Researcher: How does an antibody grip a patch of small side chains, exposed backbone, aromatic rings and acidic groups? That is the problem this CARDB domain-containing protein poses.

The target is: MAQYADIISIDASSEAASGSRVEITIRVKNTYSAPIAIKVAATLEYGAPPYPGTVIPVDWTNVDAQVTWPFSGYFYMPGQKVTVRVKSFWYGADGVWYADDEMTKTVNLASVGSPNISDFRIADFAKT

The starting Fv is: VH: QVQLVQSGAEVKKPGSSVKVSCKASGYTFTDYVMSWVRQAPGQGLEWMGRIVPKYDITNYAQKFQGRVTITADKSTSTAYMELSSLRSEDTAVYYCARGPPPDRPGNALDYWGQGTTVTVSS VL: QSVLTQPPSASGTPGQRVTISCSGSSSKDPFLAVNWYQQLPGTAPKLLIYDDNKRPRGVPDRFSGSKSGTSASLAISGLQSEDEADYYCAAWDKSLSSLVFGGGIKLTVL

Computed backbone of the complex, before any changes:
């Protein structure tokens, strides 16, 4: 299968406290020679199957040729280590979303009182 | 050499139906999307819908939903567009036009038929 | 209801460069790549530019396309009398699952 929506990285903290908000950026490159529509879907895997099918709310977007687009999202850390499984998709001429690439990232459960929690500030909640 | 050859002109009464054919040659018919586009006299281009012959999948513009039926006969490499409940404002030239392969991005209509004039008059 | 808006007409003289515009109505771009069609009087449309800026085989390089944000442009350099035609932009509106044409622009060459 031709690869048009190449997952470059899943950027997220390597650990997070239970209940904390984990920011995630999924970087996907359009390797096609023209603009294409790309979307991602993320599944949070922890515990035993079936996994809670949480799709990180990332809208599709048009991505120009050879551009890497940062799809931003977040999830709340469960009380267990999480594997984030991301799939990329591109939009075909037939109106079908074709599955393309897949990548995983592990987020470990942090102990209570993690220093990262104390560093949070009141900040603008800009567009995400 | 890619060619799309359409059926001849039609004169129809209001309330009737018309079925226009588009015979494809010079390429593998099932490897490409086929669209239908019309143009009323003195007006612009208006997309009506398309078919993916490989999978027999159709999409129709909302304006024509319920009145248009697009089909394909793979054995004869021919697409059809049928428009029912004709009105005088359906008077137009009707074109078939080839789109890209279904398993590729894009929406360009790279080859067009010669057009079929449909006149709806009482 | 996404709309591609084109001015109704444009004109130029032989040898000039003219630019023909096409604008979407939405700040979020629902459109995939923009294509351009030329329609000479009494003929079927012909694909002139695809995927924003690419020329099919046989289209002269004096035709060029570009896109920025929700606006697309077709430029014709070295204008010739045979360029007198109607020009349509088109794009797929994914939310409507429909191909959308602009209203067309009549180019007159003096």

Modeller: The structures and binding effects we discuss are predicted, not measured. Numbering is sequential along each chain, with binder residues marked VH or VL.

Researcher: VH Pro102 in CDR-H3 rests against target Asp94 and forms backbone hydrogen bonds with it and Ala93. If we make P102D, do we lose affinity?

Modeller: Yes, predicted affinity falls. The aspartate's placement is uncertain, but it may loosen the loop and repel target Asp94. The starting design remains the current lead.

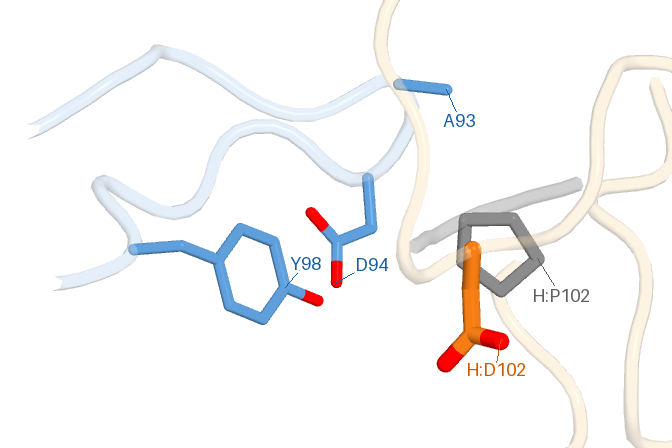
VH P102D near target Ala93, Asp94 and Tyr98, with the old side chain gray, the new orange and target residues blue. Dashes in these pictures mark polar contacts in a single prediction; the text goes by what most predictions agree on, which may be fewer bonds.

Researcher: VH Arg50 in CDR-H2 hydrogen-bonds to the backbone of target Ala93 and Asp94, and VH Pro100 in CDR-H3 touches that alanine. Does R50K with P100L weaken or strengthen the association?

Modeller: It weakens it greatly in the prediction, leaving no reliable binding geometry. Lysine may not reproduce arginine's hydrogen bonds, or leucine may disturb the loop.

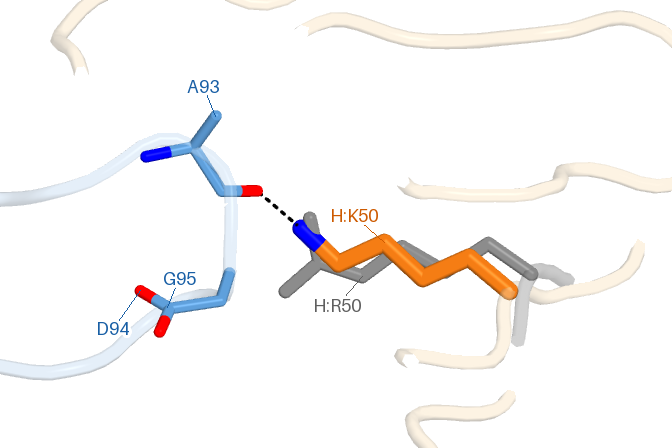
VH R50K near target Ala93, Asp94 and Gly95.

Researcher: VH Pro105 in CDR-H3 nestles among target Tyr4, Tyr32, Ile36 and Trp90. Would P105M strengthen the grip?

Modeller: No, the modelled grip is far weaker, and the new contacts are unresolved. A compact ring probably suits this aromatic cluster better than a long, flexible chain.

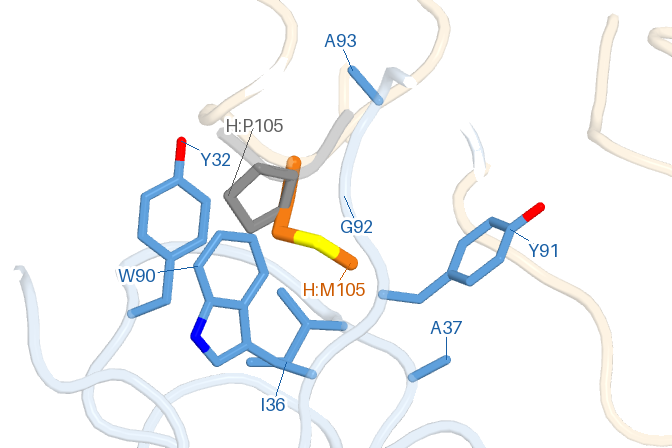
VH P105M overlaid on the current lead's pose, near target Tyr32, Ile36 and Trp90.

Researcher: VH Val52 in CDR-H2 touches target Asp94, and VL Ala33 in CDR-L1 touches target Pro35. In your view, does VH V52R with VL A33F make the binder stick better?

Modeller: No, predicted binding is much worse. Neither residue can be placed reliably. Although arginine could complement the acid, either larger side chain might crowd the interface.

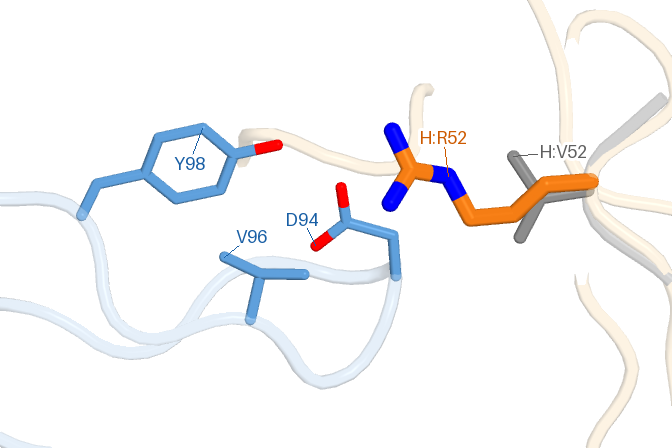
VH V52R overlaid on the current lead's pose, near target Asp94, Val96 and Tyr98.

Researcher: If we make VH P105L, replacing the proline in the target's aromatic cluster with a branched hydrophobe, do we lose affinity?

Modeller: Yes, computed affinity falls sharply. The mutant's geometry is uncertain, but hydrophobicity alone seems insufficient here.

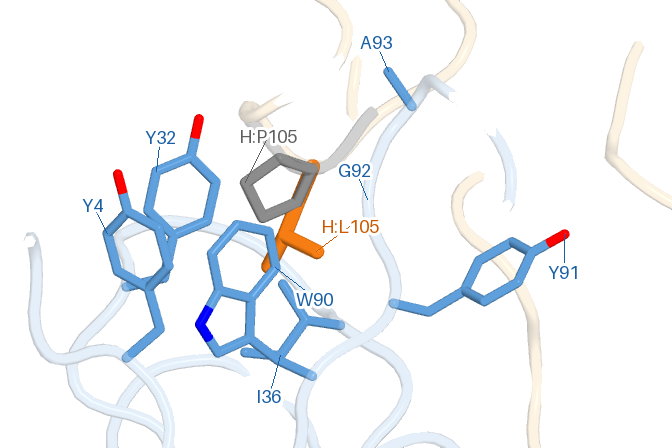
VH P105L overlaid on the current lead's pose, near target Tyr4, Tyr32 and Trp90.

Researcher: Does VH P105G, removing that side chain from the cluster altogether, weaken or strengthen the association?

Modeller: It is predicted to weaken it severely, with no clear docking arrangement. Glycine cannot be too bulky, so proline probably contributes both a close fit and backbone restraint.

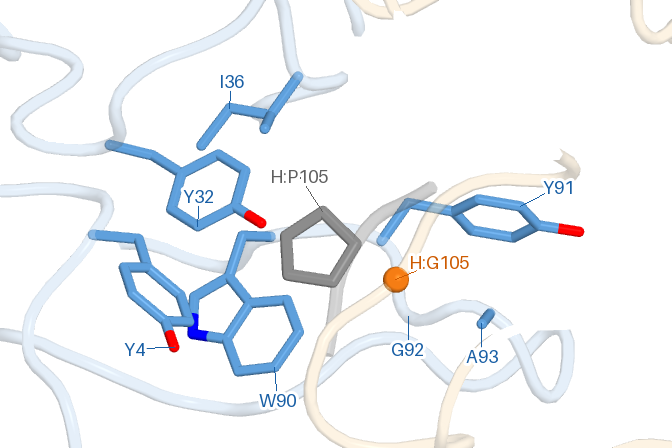
VH P105G overlaid on the current lead's pose, near target Tyr4, Tyr32 and Trp90.

Researcher: VL Lys54 in CDR-L2 hydrogen-bonds to the backbone of target Ser33. Would K54L strengthen the grip?

Modeller: No, it weakens the predicted grip. Leucine's contacts are uncertain, but its side chain cannot donate that hydrogen bond, which may explain the loss.

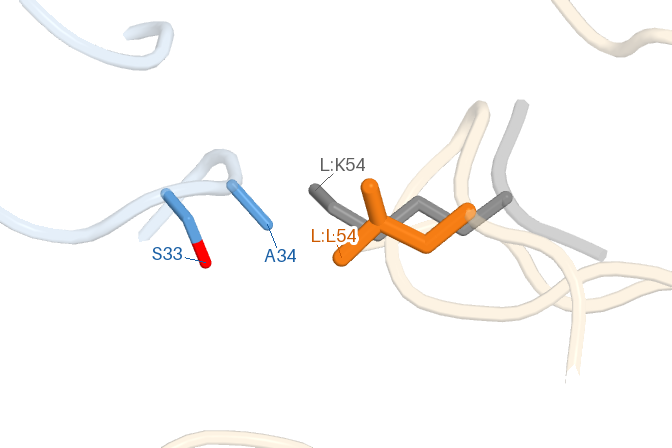
VL K54L near target Ser33 and Ala34.

Researcher: VL Leu32 in CDR-L1 lies against target Ile36, Ala37 and Tyr91. Does L32Y, together with VL K54M beside target Ser33, make the binder stick better?

Modeller: No, computed binding is worse, and the arrangement is unclear. Methionine also lacks a side-chain donor, and tyrosine may fit poorly, but their effects cannot be separated.

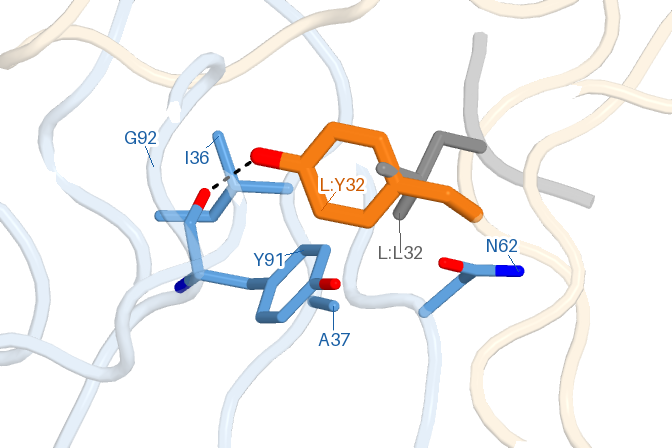
VL L32Y near target Ile36, Ala37, Asn62 and Tyr91.

Researcher: VH Gly106 in CDR-H3 only grazes target Ala93. If we combine G106L with VL K54R at the target Ser33 contact, do we lose affinity?

Modeller: Yes, expected affinity drops steeply, with no dependable contacts to inspect. Arginine can still donate hydrogen bonds, so crowding or loop strain from leucine is plausible, though either substitution could be responsible.

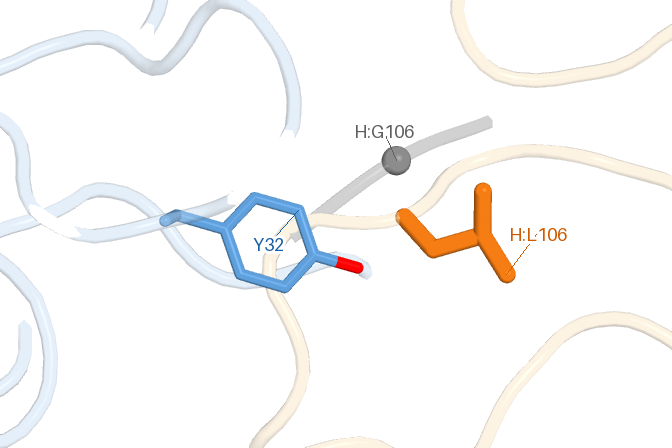
VH G106L near target Tyr32.

Researcher: VH Val33 in CDR-H1 only just reaches target Ala93. Does V33I weaken or strengthen the association?

Modeller: It strengthens it greatly in the prediction, and this mutant becomes the current lead. Isoleucine settles against target Ala93, although VL Trp92 loses its packing against target Tyr91. The extra carbon probably fills a small gap beside the alanine's methyl group.

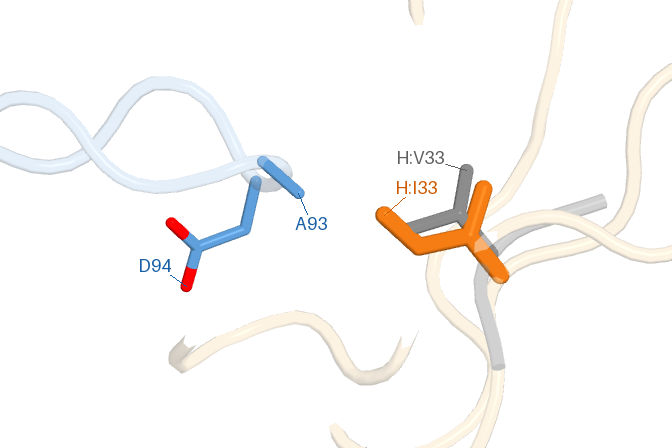
VH V33I near target Ala93 and Asp94.

Researcher: With VH Ile33 now against target Ala93, would I33W strengthen the grip?

Modeller: No, the modelled grip is far weaker, so isoleucine stays. Tryptophan has no well-defined placement, and its rings probably exceed the available space.

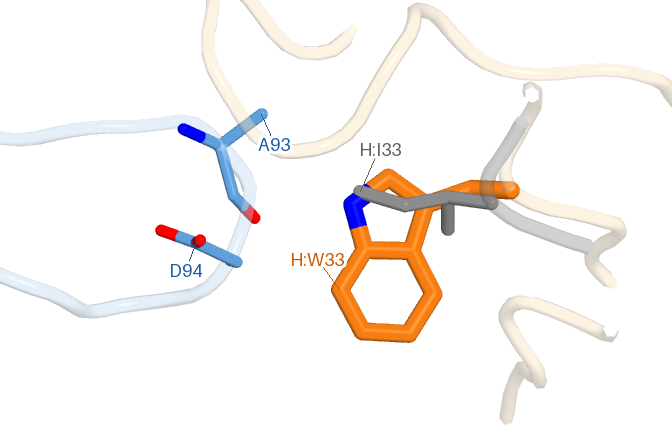
VH I33W near target Ala93 and Asp94.

Researcher: VH Arg50 holds the target backbone at Ala93 and Asp94, while VH Pro105 occupies the aromatic cluster. Does R50N with P105D make the binder stick better?

Modeller: No, predicted binding is far worse, and neither position is resolved. Asparagine may be too short to reach the backbone, and burying aspartate among hydrophobic residues is likely costly.

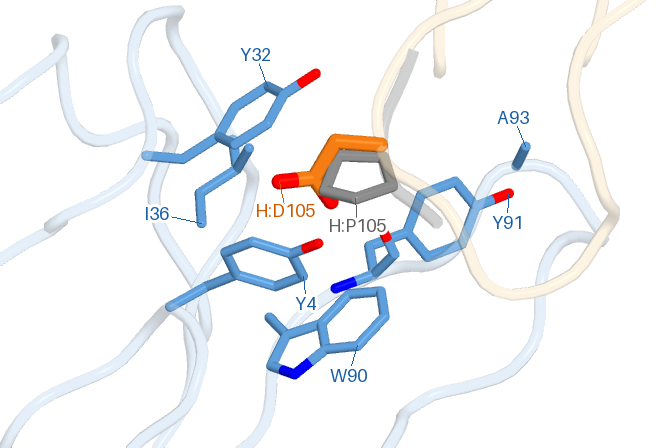
VH P105D overlaid on the current lead's pose, near target Tyr4, Tyr32, Ile36 and Trp90.

Researcher: VH Asp103 in CDR-H3 leans on target Tyr98. If we make D103W, do we lose affinity?

Modeller: Yes, computed affinity falls a long way. No trustworthy contacts explain why, though the loop may lack room for tryptophan.

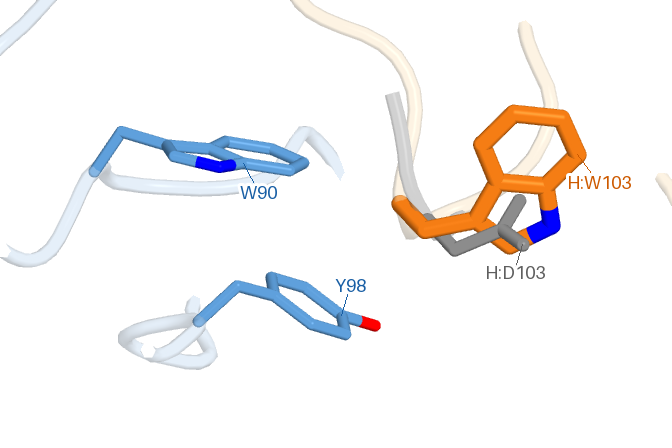
VH D103W near target Trp90 and Tyr98.

Researcher: VH Arg104 in CDR-H3 shares a backbone hydrogen bond with target Ala93. VL Lys94 in CDR-L3 touches target Ala37, Trp60, Tyr91 and Trp97. Does VH R104K with VL K94I weaken or strengthen the association?

Modeller: It strengthens the predicted association, and both substitutions join the current lead. VH Lys104 keeps the backbone bond, VL Ile94 touches target Trp60 and Tyr91, and VL Trp92 regains its packing against that tyrosine. Isoleucine may suit these rings better than charged lysine, but neither substitution can take the credit alone.

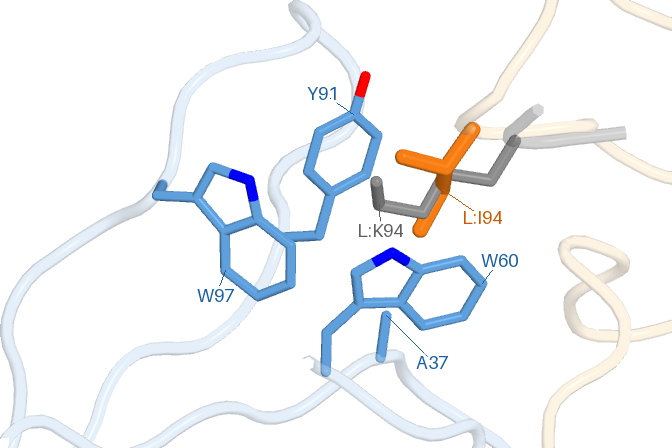
VL K94I near target Ala37, Trp60, Tyr91 and Trp97.

Researcher: VL Asp52 in CDR-L2 sits against target Pro35. Would D52V strengthen the grip?

Modeller: Yes, it strengthens predicted binding and is kept. Valine retains the proline contact, and VL Lys67 in the framework gains a salt bridge with target Asp64. A nonpolar side chain probably suits the proline ring better, and removing the acid may free that lysine to pair with the target.

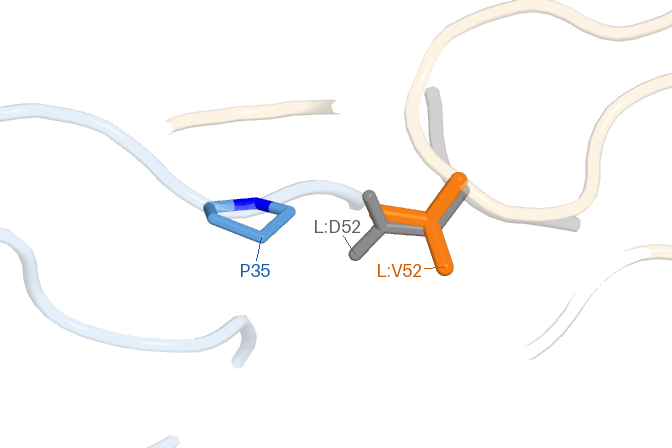
VL D52V near target Pro35.

Researcher: Which design is best overall?

Modeller: The one carrying VH V33I and R104K with VL D52V and K94I. It is predicted to bind far better than the start, with a confidently modelled interface.

Its sequence is: VH: QVQLVQSGAEVKKPGSSVKVSCKASGYTFTDYIMSWVRQAPGQGLEWMGRIVPKYDITNYAQKFQGRVTITADKSTSTAYMELSSLRSEDTAVYYCARGPPPDKPGNALDYWGQGTTVTVSS VL: QSVLTQPPSASGTPGQRVTISCSGSSSKDPFLAVNWYQQLPGTAPKLLIYDVNKRPRGVPDRFSGSKSGTSASLAISGLQSEDEADYYCAAWDISLSSLVFGGGIKLTVL

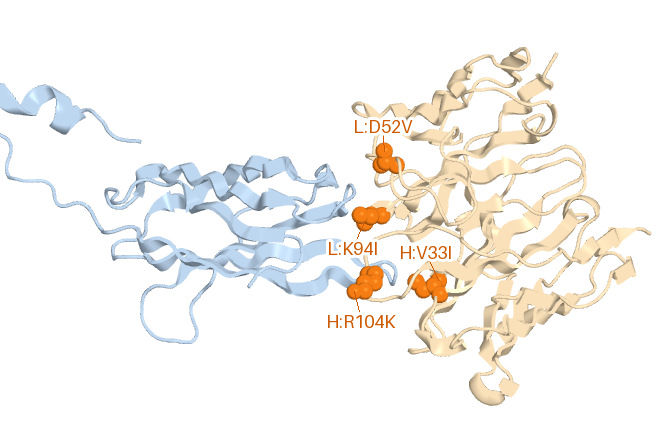
The final complex, with the target pale blue, the binder pale orange and side chains that differ from the start as orange spheres.

Researcher: What does this target want from a binder?

Modeller: The predictions favor a close fit around target Ala93 and Asp94: hydrogen bonds from VH Arg50 and the backbone of VH Pro102 and Lys104, plus a medium-sized hydrophobe, isoleucine, at VH 33. The cluster of target Tyr4, Tyr32, Ile36 and Trp90 favors proline at VH 105.

They also favor a donor, VL Lys54, at target Ser33, and nonpolar VL Val52 at target Pro35. VL Ile94 appears to suit target Trp60 and Tyr91, though that evidence comes from a paired substitution.

They argue against replacing VH Pro102 with an acid, giving up VH Pro105, removing the donor at VL 54, or putting tryptophan at VH 33 or 103. Overall, they favor preserving the shape of CDR-H3 and making modest hydrophobic adjustments in the loops around it.